Client: The target is a LytR/AlgR family response regulator transcription factor from Arcicella, possibly just one domain of it.

Target sequence: MKNQKDSEREIVNVGVDKIEVSDIVMLQATINYTIIYMNNGKQYLSAKTIKSYETLCKKESFLRIHRSYIINSEYLTDYSFVNSYVILSNTMKASISRRCRNQFKMYYVQRKKRMATQK

Starting nanobody, numbered sequentially along the chain: QVQLVESGGGLVQTGDSLRLSCAASGRLFNVIFLGWFRQAPGKERELVAAIQTRTGTPYYADFAKGRFTISRDNAKNMLYLRMSSLKPEDTAVYYCAAIEITLGEVGIVVTEYWGQGTQVTVSS

The predicted pose of the binder on its target:
């Protein structure tokens, strides 16, 4: 039986701050640090590279869509097929890399089917 | 447009302390983080410490924890890095940085403003 609740209270430490994984909207790589964007509009800065956060992608909701972006699909609101970017909550946009385009397109189609049959 | 001017670098011995200063000026209202980065010869620039401008919350690289302290004088837009227990591997050019975050057409734009750097050399 799969554990559906294993990430609801999961915490990531960023410096002295403790942040809930479920509140993360997106992680963005820069040269040697990571910016973490939260659902409340706050940003956190981590001295760790985005690679150190790839373990989040073991969770079904977290997707690496670009060398620079890990997104939380719980906050995914739209997808521009033509321009290859996603739209997240609070209108944030993130590009999808060429390597990820086909895989993300398939993921999004399946997501829309699941959401439609559940309604 | 953000201007950053560092000072306080120099030649010191292992175990010494040193305080770096950075004067920040210009259009700072979209600057979300002020910080210090360093670059040793032949290596990539790496974060040392940063402070969130809204809350004052500090963030440190692992090598800096317990030895370095970042602080800010908000009224003067001065950023400081106090470095203690210095080691030869801390030898680098230290750069003050301002990190601006804005929305772009297809993503979030991170704009980094840099000072010219100040040399710190730690002799054995």
């Amino acid at each position: 039986m799969k554990n559906q609740k294993d990430s609801e209270r999961e915490i990531v430490n960023v410096g002295v701050d403790k942040i809930e994984v479920s509140d993360i909207v997106m992680l963005q790589a820069t040269i040697n640090y990571t910016i973490i964007y939260m659902n409340n509009g706050k940003q956190y800065l981590s001295a760790k590279t985005i690679k150190s956060y790839e373990t989040l992608c073991k969770k079904e909701s977290f997707l690496r869509i670009h060398r620079s972006y890990i997104i939380n699909s719980e906050y995914l609101t739209d997808y521009s097929f033509v321009n290859s970017y996603v739209i997240l909550s609070n209108t944030m946009k993130a590009s999808i890399s060429r390597r990820c385009r086909n895989q993300f397109k398939m993921y999004y189609v399946q997501r829309k089917k699941r959401m439609a049959t559940q309604k | 447009q953000v201007q950053l001017v560092e000072s306080g670098g120099g030649l010191v011995q292992t175990g010494d302390s040193l305080r770096l200063s950075c004067a920040a000026s210009g259009r700072l209202f979209n600057v979300i983080f002020l910080g210090w980065f360093r670059q040793a010869p032949g290596k990539e620039r790496e974060l040392v410490a940063a402070i969130q401008t809204r809350t004052g919350t500090p963030y440190y690289a692992d090598f800096a924890k317990g030895r370095f302290t970042i602080s800010r004088d908000n009224a003067k837009n001065m950023l400081y890095l106090r470095m203690s227990s210095l080691k030869p591997e801390d030898t680098a050019v230290y750069y003050c940085a301002a990190i601006e975050i804005t929305l772009g057409e297809v993503g979030i734009v991170v704009t980094e403003y840099w000072g010219q750097g100040t040399q710190v050399t730690v002799s054995s």

Consultant: Every structure and every effect on binding here comes from computational prediction, not measurement.

Client: Is predicted binding gained or reduced with the binder swaps F33W in CDR1 and V106D in CDR3?

Consultant: Reduced, sharply. F33 normally rests against the target's Q43, Y44 and L45, while V106 hydrogen-bonds through its backbone to target S95. The variant has no reliable modelled pose. The larger ring may crowd the interface, or the new charge may be unwelcome, but this step can't separate the two.

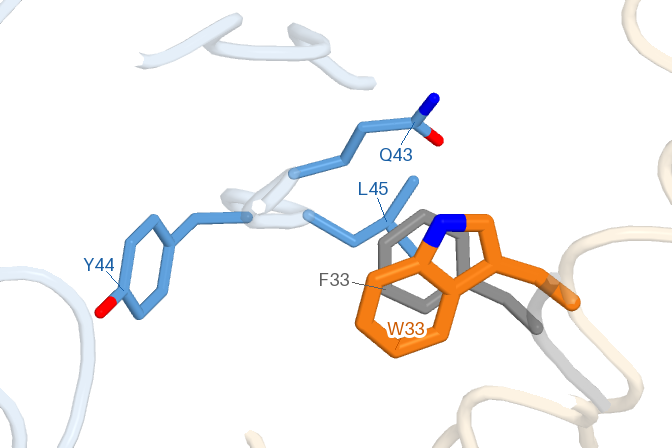
F33W beside target Q43, Y44 and L45, with the old side chain gray, the new one orange and target residues blue. Only one of the repeated predictions is pictured each time, with dashes for its possible hydrogen bonds; the text counts only contacts that most of the models share.

Client: I'd welcome your opinion on whether E105P and I108T, both in CDR3, push the modelled affinity up or down.

Consultant: Up, by a lot, making this the current lead. P105 keeps the backbone hydrogen bond to target K93. T108 gives up isoleucine's packing on target Y37 but retains M26 and Q28, and adds hydrogen bonds to Y69 and the K93 backbone. The binder's V106 also pairs backbones with target S95. Proline may stiffen the loop while threonine anchors it, though neither earns the credit alone.

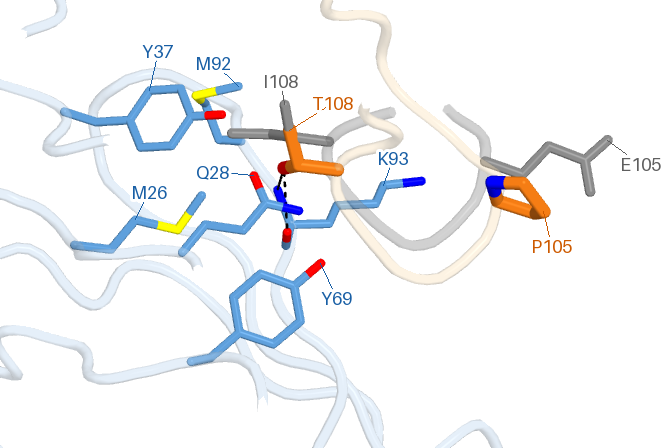
I108T and E105P with target M26, Q28, Y37, Y69, M92 and K93.

Client: Quick question: do I101V and G104P in CDR3 make the binder bind better in the model?

Consultant: No, it's predicted to bind far worse. I101 lies against target I35 and Y37, which the shorter valine hardly reaches. P104 finds target T91 and M92, but the binder's L103 and V106 lose their packing on K93 and Y85. Replacing a flexible glycine with proline may distort the loop.

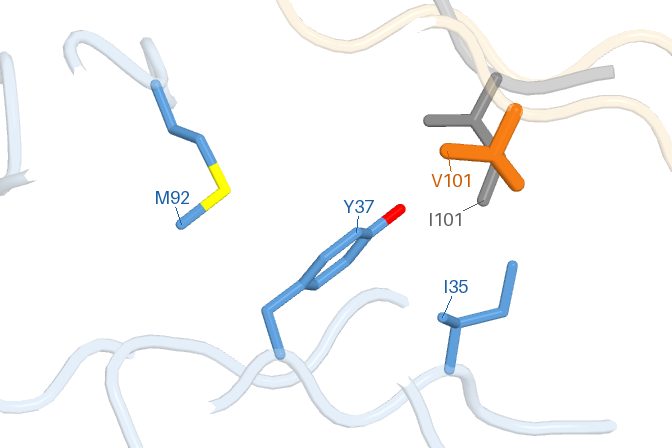
I101V near target I35, Y37 and M92.

Client: Is predicted binding lost with I101G alone?

Consultant: Yes, it declines steeply. Glycine has no side chain to cover target I35 and Y37, and makes no lasting contact. The binder's L103 and T108 also lose packing, which suggests that isoleucine both fills a hydrophobic patch and supports the surrounding loop.

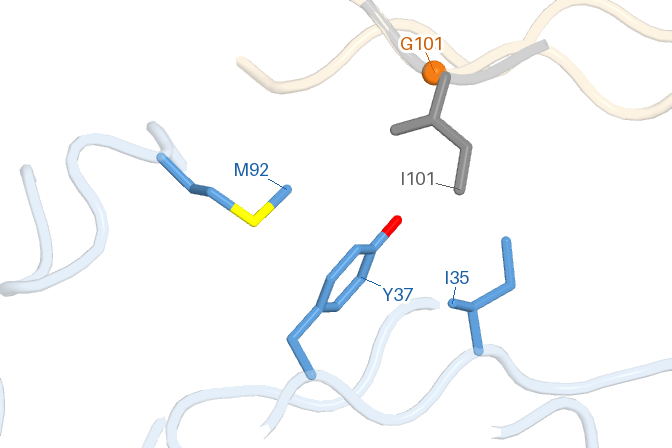
I101G with target I35, Y37 and M92.

Client: How's modelled binding affected by Y59L in CDR2 and I99Q in CDR3?

Consultant: Very negatively. In the current lead, Y59 spreads over target V14, Y44 and L45 and hydrogen-bonds to the Q43 backbone, while I99 leans on target Y33. With both swapped, no dependable pose emerges. Leucine lacks the ring and hydroxyl, and glutamine is more polar than isoleucine, so either could be responsible.

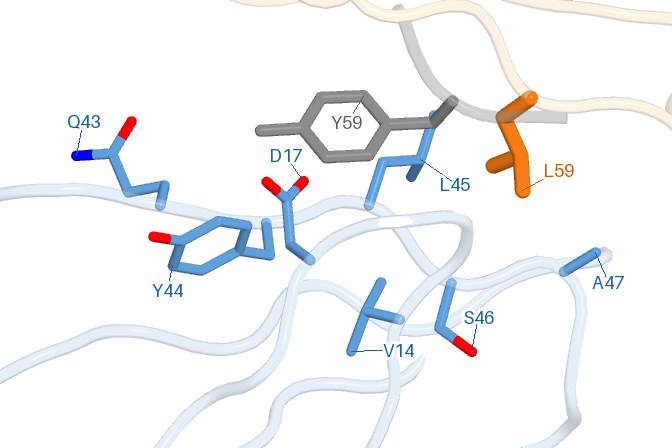
Y59L among target residues including V14, Q43, Y44 and L45.

Client: Is binding expected to be gained or reduced with T108S in CDR3?

Consultant: Reduced. Serine keeps only the backbone hydrogen bond to target Q28, losing the packing on M26 and Q28 and the bonds to Y69 and K93. Since both residues have a hydroxyl, I infer that threonine's methyl group helps seat the residue so those bonds can form.

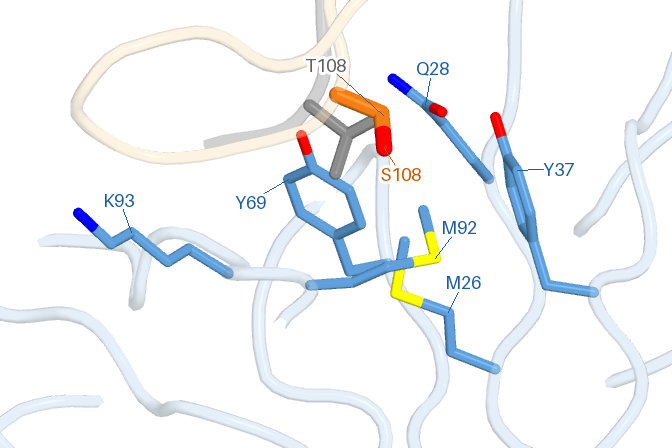
T108S with target M26, Q28, Y69 and K93.

Client: Would you say F33V in CDR1 and Q52L in CDR2 push predicted affinity up or down?

Consultant: Down, a long way. The model can't place this variant with confidence. Valine offers much less surface than F33 to target Q43, Y44 and L45, and leucine cannot make Q52's side-chain hydrogen bond to Q43. Both losses are plausible causes.

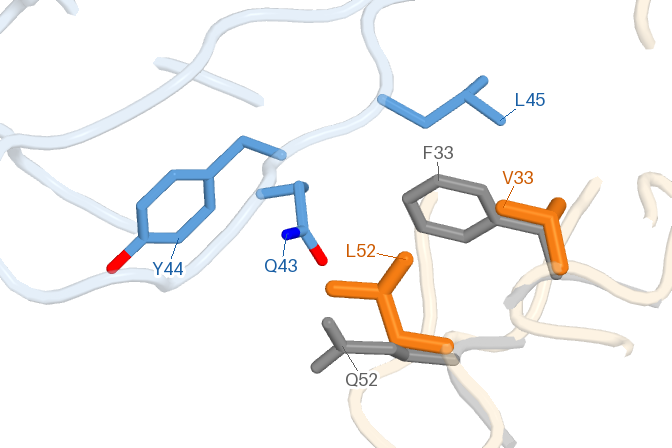
F33V and Q52L laid onto the earlier design's pose, beside target Q43, Y44 and L45.

Client: Does V110Y in CDR3 make for a better binder, as modelled?

Consultant: No, predicted binding is much worse. Tyrosine keeps valine's contacts with target T30 and I35 and even adds a hydrogen bond to Y33. However, the binder's Q52, L103 and V106 all lose contacts. The bulky ring probably shifts the binder, costing more than the new bond returns.

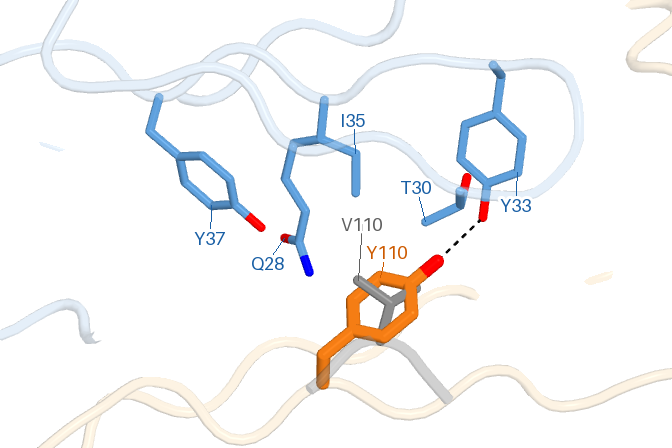
V110Y near target T30, Y33 and I35.

Client: Is binding lost in the prediction with I101D in CDR3?

Consultant: Yes, it falls heavily, and no credible pose remains. Aspartate puts a charge where isoleucine covers target I35 and Y37. Burying a charge is costly, and as with glycine, the hydrophobic bulk this patch seems to need is missing.

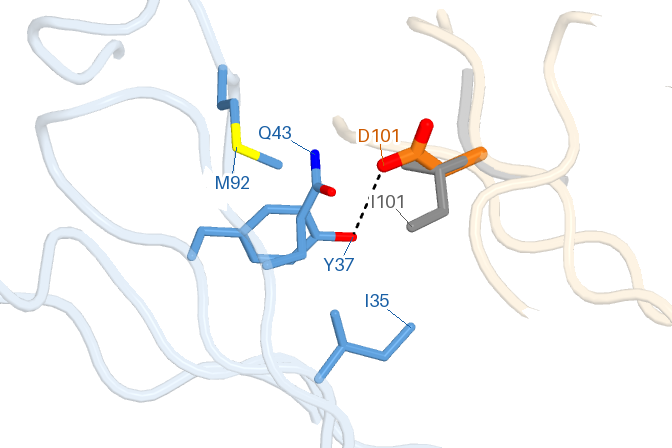
I101D with target I35, Y37, Q43 and M92.

Client: How's predicted binding affected by T111L in CDR3?

Consultant: Positively, so L111 joins P105 and T108 in the current lead. Neither threonine nor leucine touches the target consistently, so the contacts don't explain the gain. An effect on the loop's own shape is possible, but that's a guess.

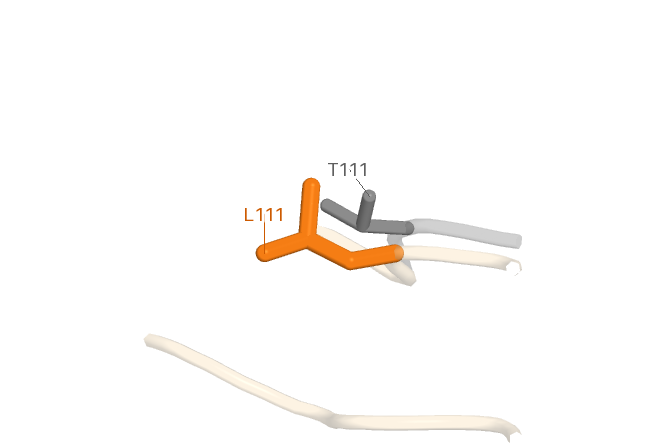
T111L, with no target residue close enough to be drawn.

Client: Is modelled binding gained or reduced with R54Y in CDR2 and V106P in CDR3?

Consultant: Greatly reduced. Position 54 has no stable target contact before or after. V106 packs against target Y85 and pairs backbones with S95, whereas P106 only grazes K93. Proline has no backbone NH to donate, which makes it the likelier cause, although it isn't tested alone.

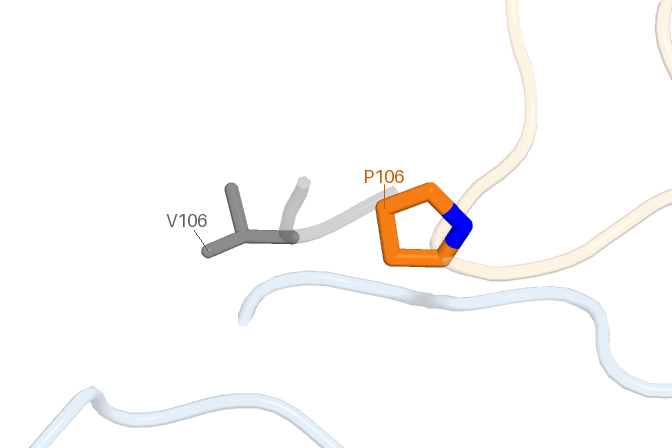
V106P, with the old binder laid onto the new pose and no target residue near enough to draw.

Client: What's your view on whether L103E and V110A in CDR3 push computed affinity up or down?

Consultant: Far down. L103 lies on target M92 and K93, and V110 on T30 and I35, but their replacements only brush those residues. Glutamate forms no salt bridge with K93, and the binder's P105 and V106 lose backbone bonds. Removing two nonpolar supports seems to loosen the loop.

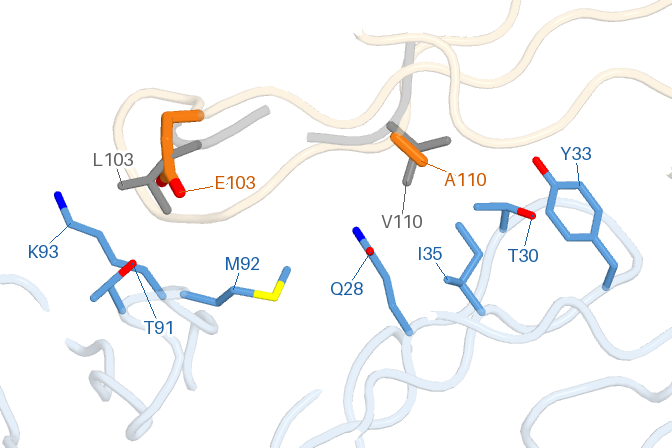
V110A and L103E with target T30, I35, M92 and K93.

Client: Quick question: do V106G and T108V in CDR3 improve predicted binding?

Consultant: No, it gets far worse. G106 loses target Y85 and S95. V108 keeps only the packing on M92, with none of threonine's hydrogen bonds to Q28, Y69 or K93. Valine has threonine's shape without its hydroxyl, so that group may matter, but the glycine could also be unsettling the loop.

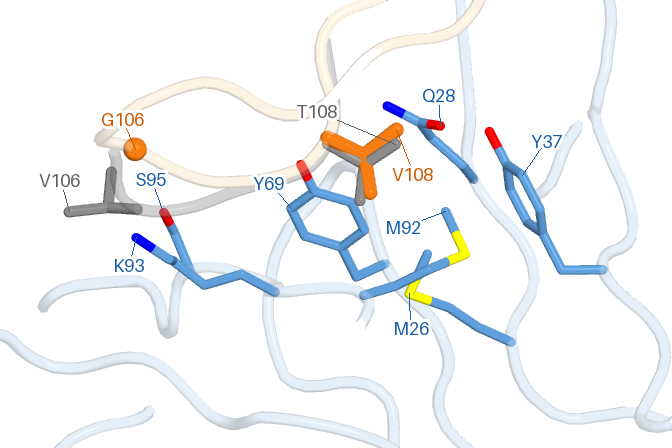
T108V and V106G with target Q28, Y69, M92, K93 and S95.

Client: Is modelled binding lost with L103Y and T108Q in CDR3?

Consultant: No, it's roughly preserved, and the current lead stays. Y103 trades target M92 and K93 for Y37, T91 and a hydrogen bond to Q43. Q108 packs against target M26 and Y37 and hydrogen-bonds to Q28 and the K93 backbone, but loses Y69. The gains and losses appear to balance.

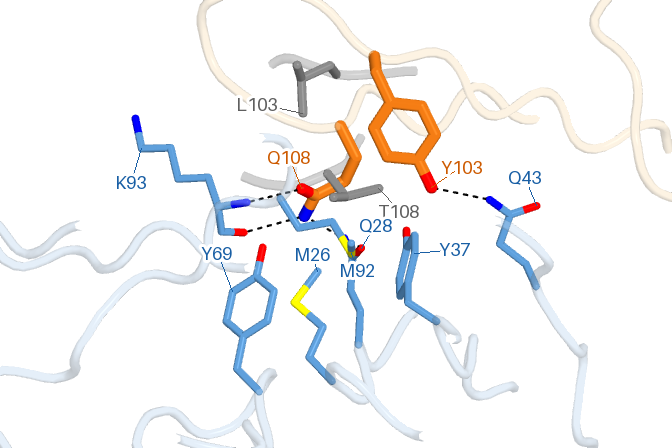
T108Q and L103Y near target M26, Q28, Y37, Q43 and K93, with the old binder laid onto the new pose.

Client: How's expected binding affected by Y59K in CDR2 and V106G in CDR3?

Consultant: Negatively, by a wide margin, with no trustworthy pose. Lysine replaces the ring covering target V14, Y44 and L45 with a flexible, charged chain, and glycine removes the side chain that meets Y85. V106G also features in an earlier large drop, so I can't blame lysine alone.

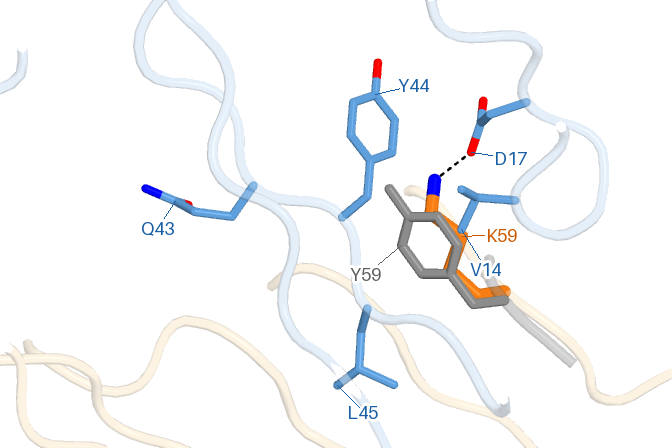
Y59K with target V14, D17, Q43, Y44 and L45.

Client: Is predicted binding gained or reduced with G104D and V110I in CDR3?

Consultant: Reduced. D104, like glycine, scarcely meets target K93. I110 keeps target I35 and exchanges T30 for Q28 and Y33. Meanwhile, the binder's I101 slips off I35 and V106 loses its backbone pairing with S95. The loop may need glycine's flexibility, though the swaps aren't separated.

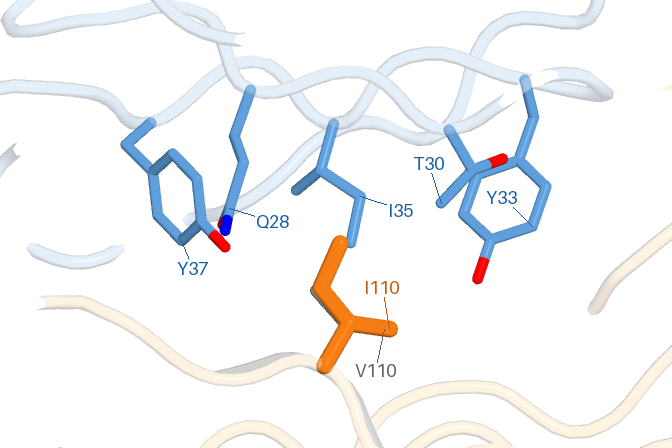
V110I, from the variant with G104D, near target Q28, T30, Y33 and I35.

Client: I'd welcome your opinion on whether Q52N in CDR2 with V110I in CDR3 pushes modelled affinity up or down.

Consultant: Up, and both swaps are kept. The shorter N52 still hydrogen-bonds to the target's Q43 backbone, and I110 packs against Q28 and I35. The binder's F33 now reaches I35 too, while Y59 trades Y44 for G15 and S46. A snugger fit may explain the gain, without showing which swap supplies it. V110I is evidently acceptable here, casting suspicion on G104D in the previous step.

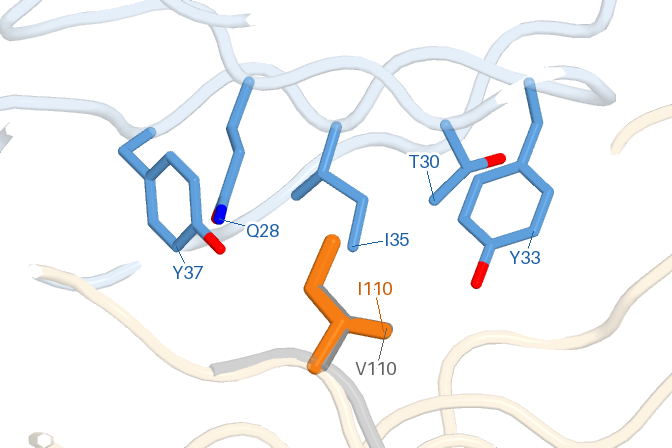
V110I, from the variant with Q52N, near target Q28, T30, Y33 and I35.

Client: Which design is best overall?

Consultant: That one, carrying Q52N, E105P, I108T, V110I and T111L. It has a confidently modelled interface and is predicted to bind far better than the start.

Final sequence: QVQLVESGGGLVQTGDSLRLSCAASGRLFNVIFLGWFRQAPGKERELVAAINTRTGTPYYADFAKGRFTISRDNAKNMLYLRMSSLKPEDTAVYYCAAIEITLGPVGTVILEYWGQGTQVTVSS

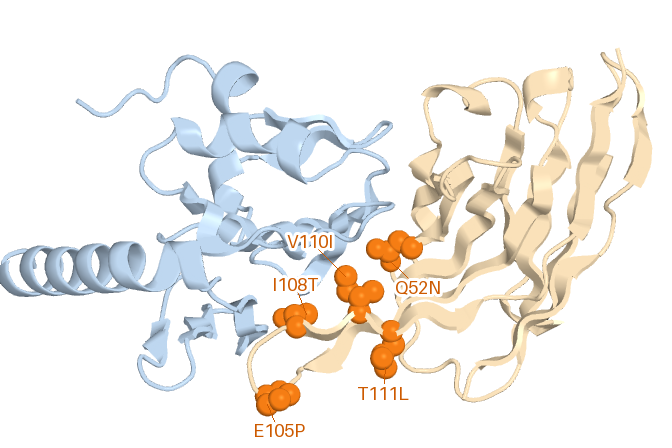
The final complex, with the target pale blue, the binder pale orange and side chains that differ from the start as orange spheres.

Client: What does this target want from a binder?

Consultant: The predictions favor nonpolar cover for its strands, secured by backbone hydrogen bonds. The binder's aromatic F33 and Y59 cover the stretch from target Q43 to A47, with an amide at 52 bonding to Q43. Framework F37, R45 and L47, never varied, contact target Y33, N32 and L45 respectively.

In CDR3, they favor isoleucine at 101 against target I35 and Y37, and a medium-sized branched residue at 110. Threonine at 108 offers both packing and hydrogen bonds around target Q28 and K93, though glutamine holds level when paired with Y103. V106 supplies a backbone that bonds to S95 and a side chain for Y85. G104, P105 and L111 may help shape the loop.

They disfavor glycine or aspartate at 101, serine at 108 and tyrosine at 110, each tested alone. With less certainty, because those swaps come in pairs, they also argue against replacing F33, Y59, G104 or V106.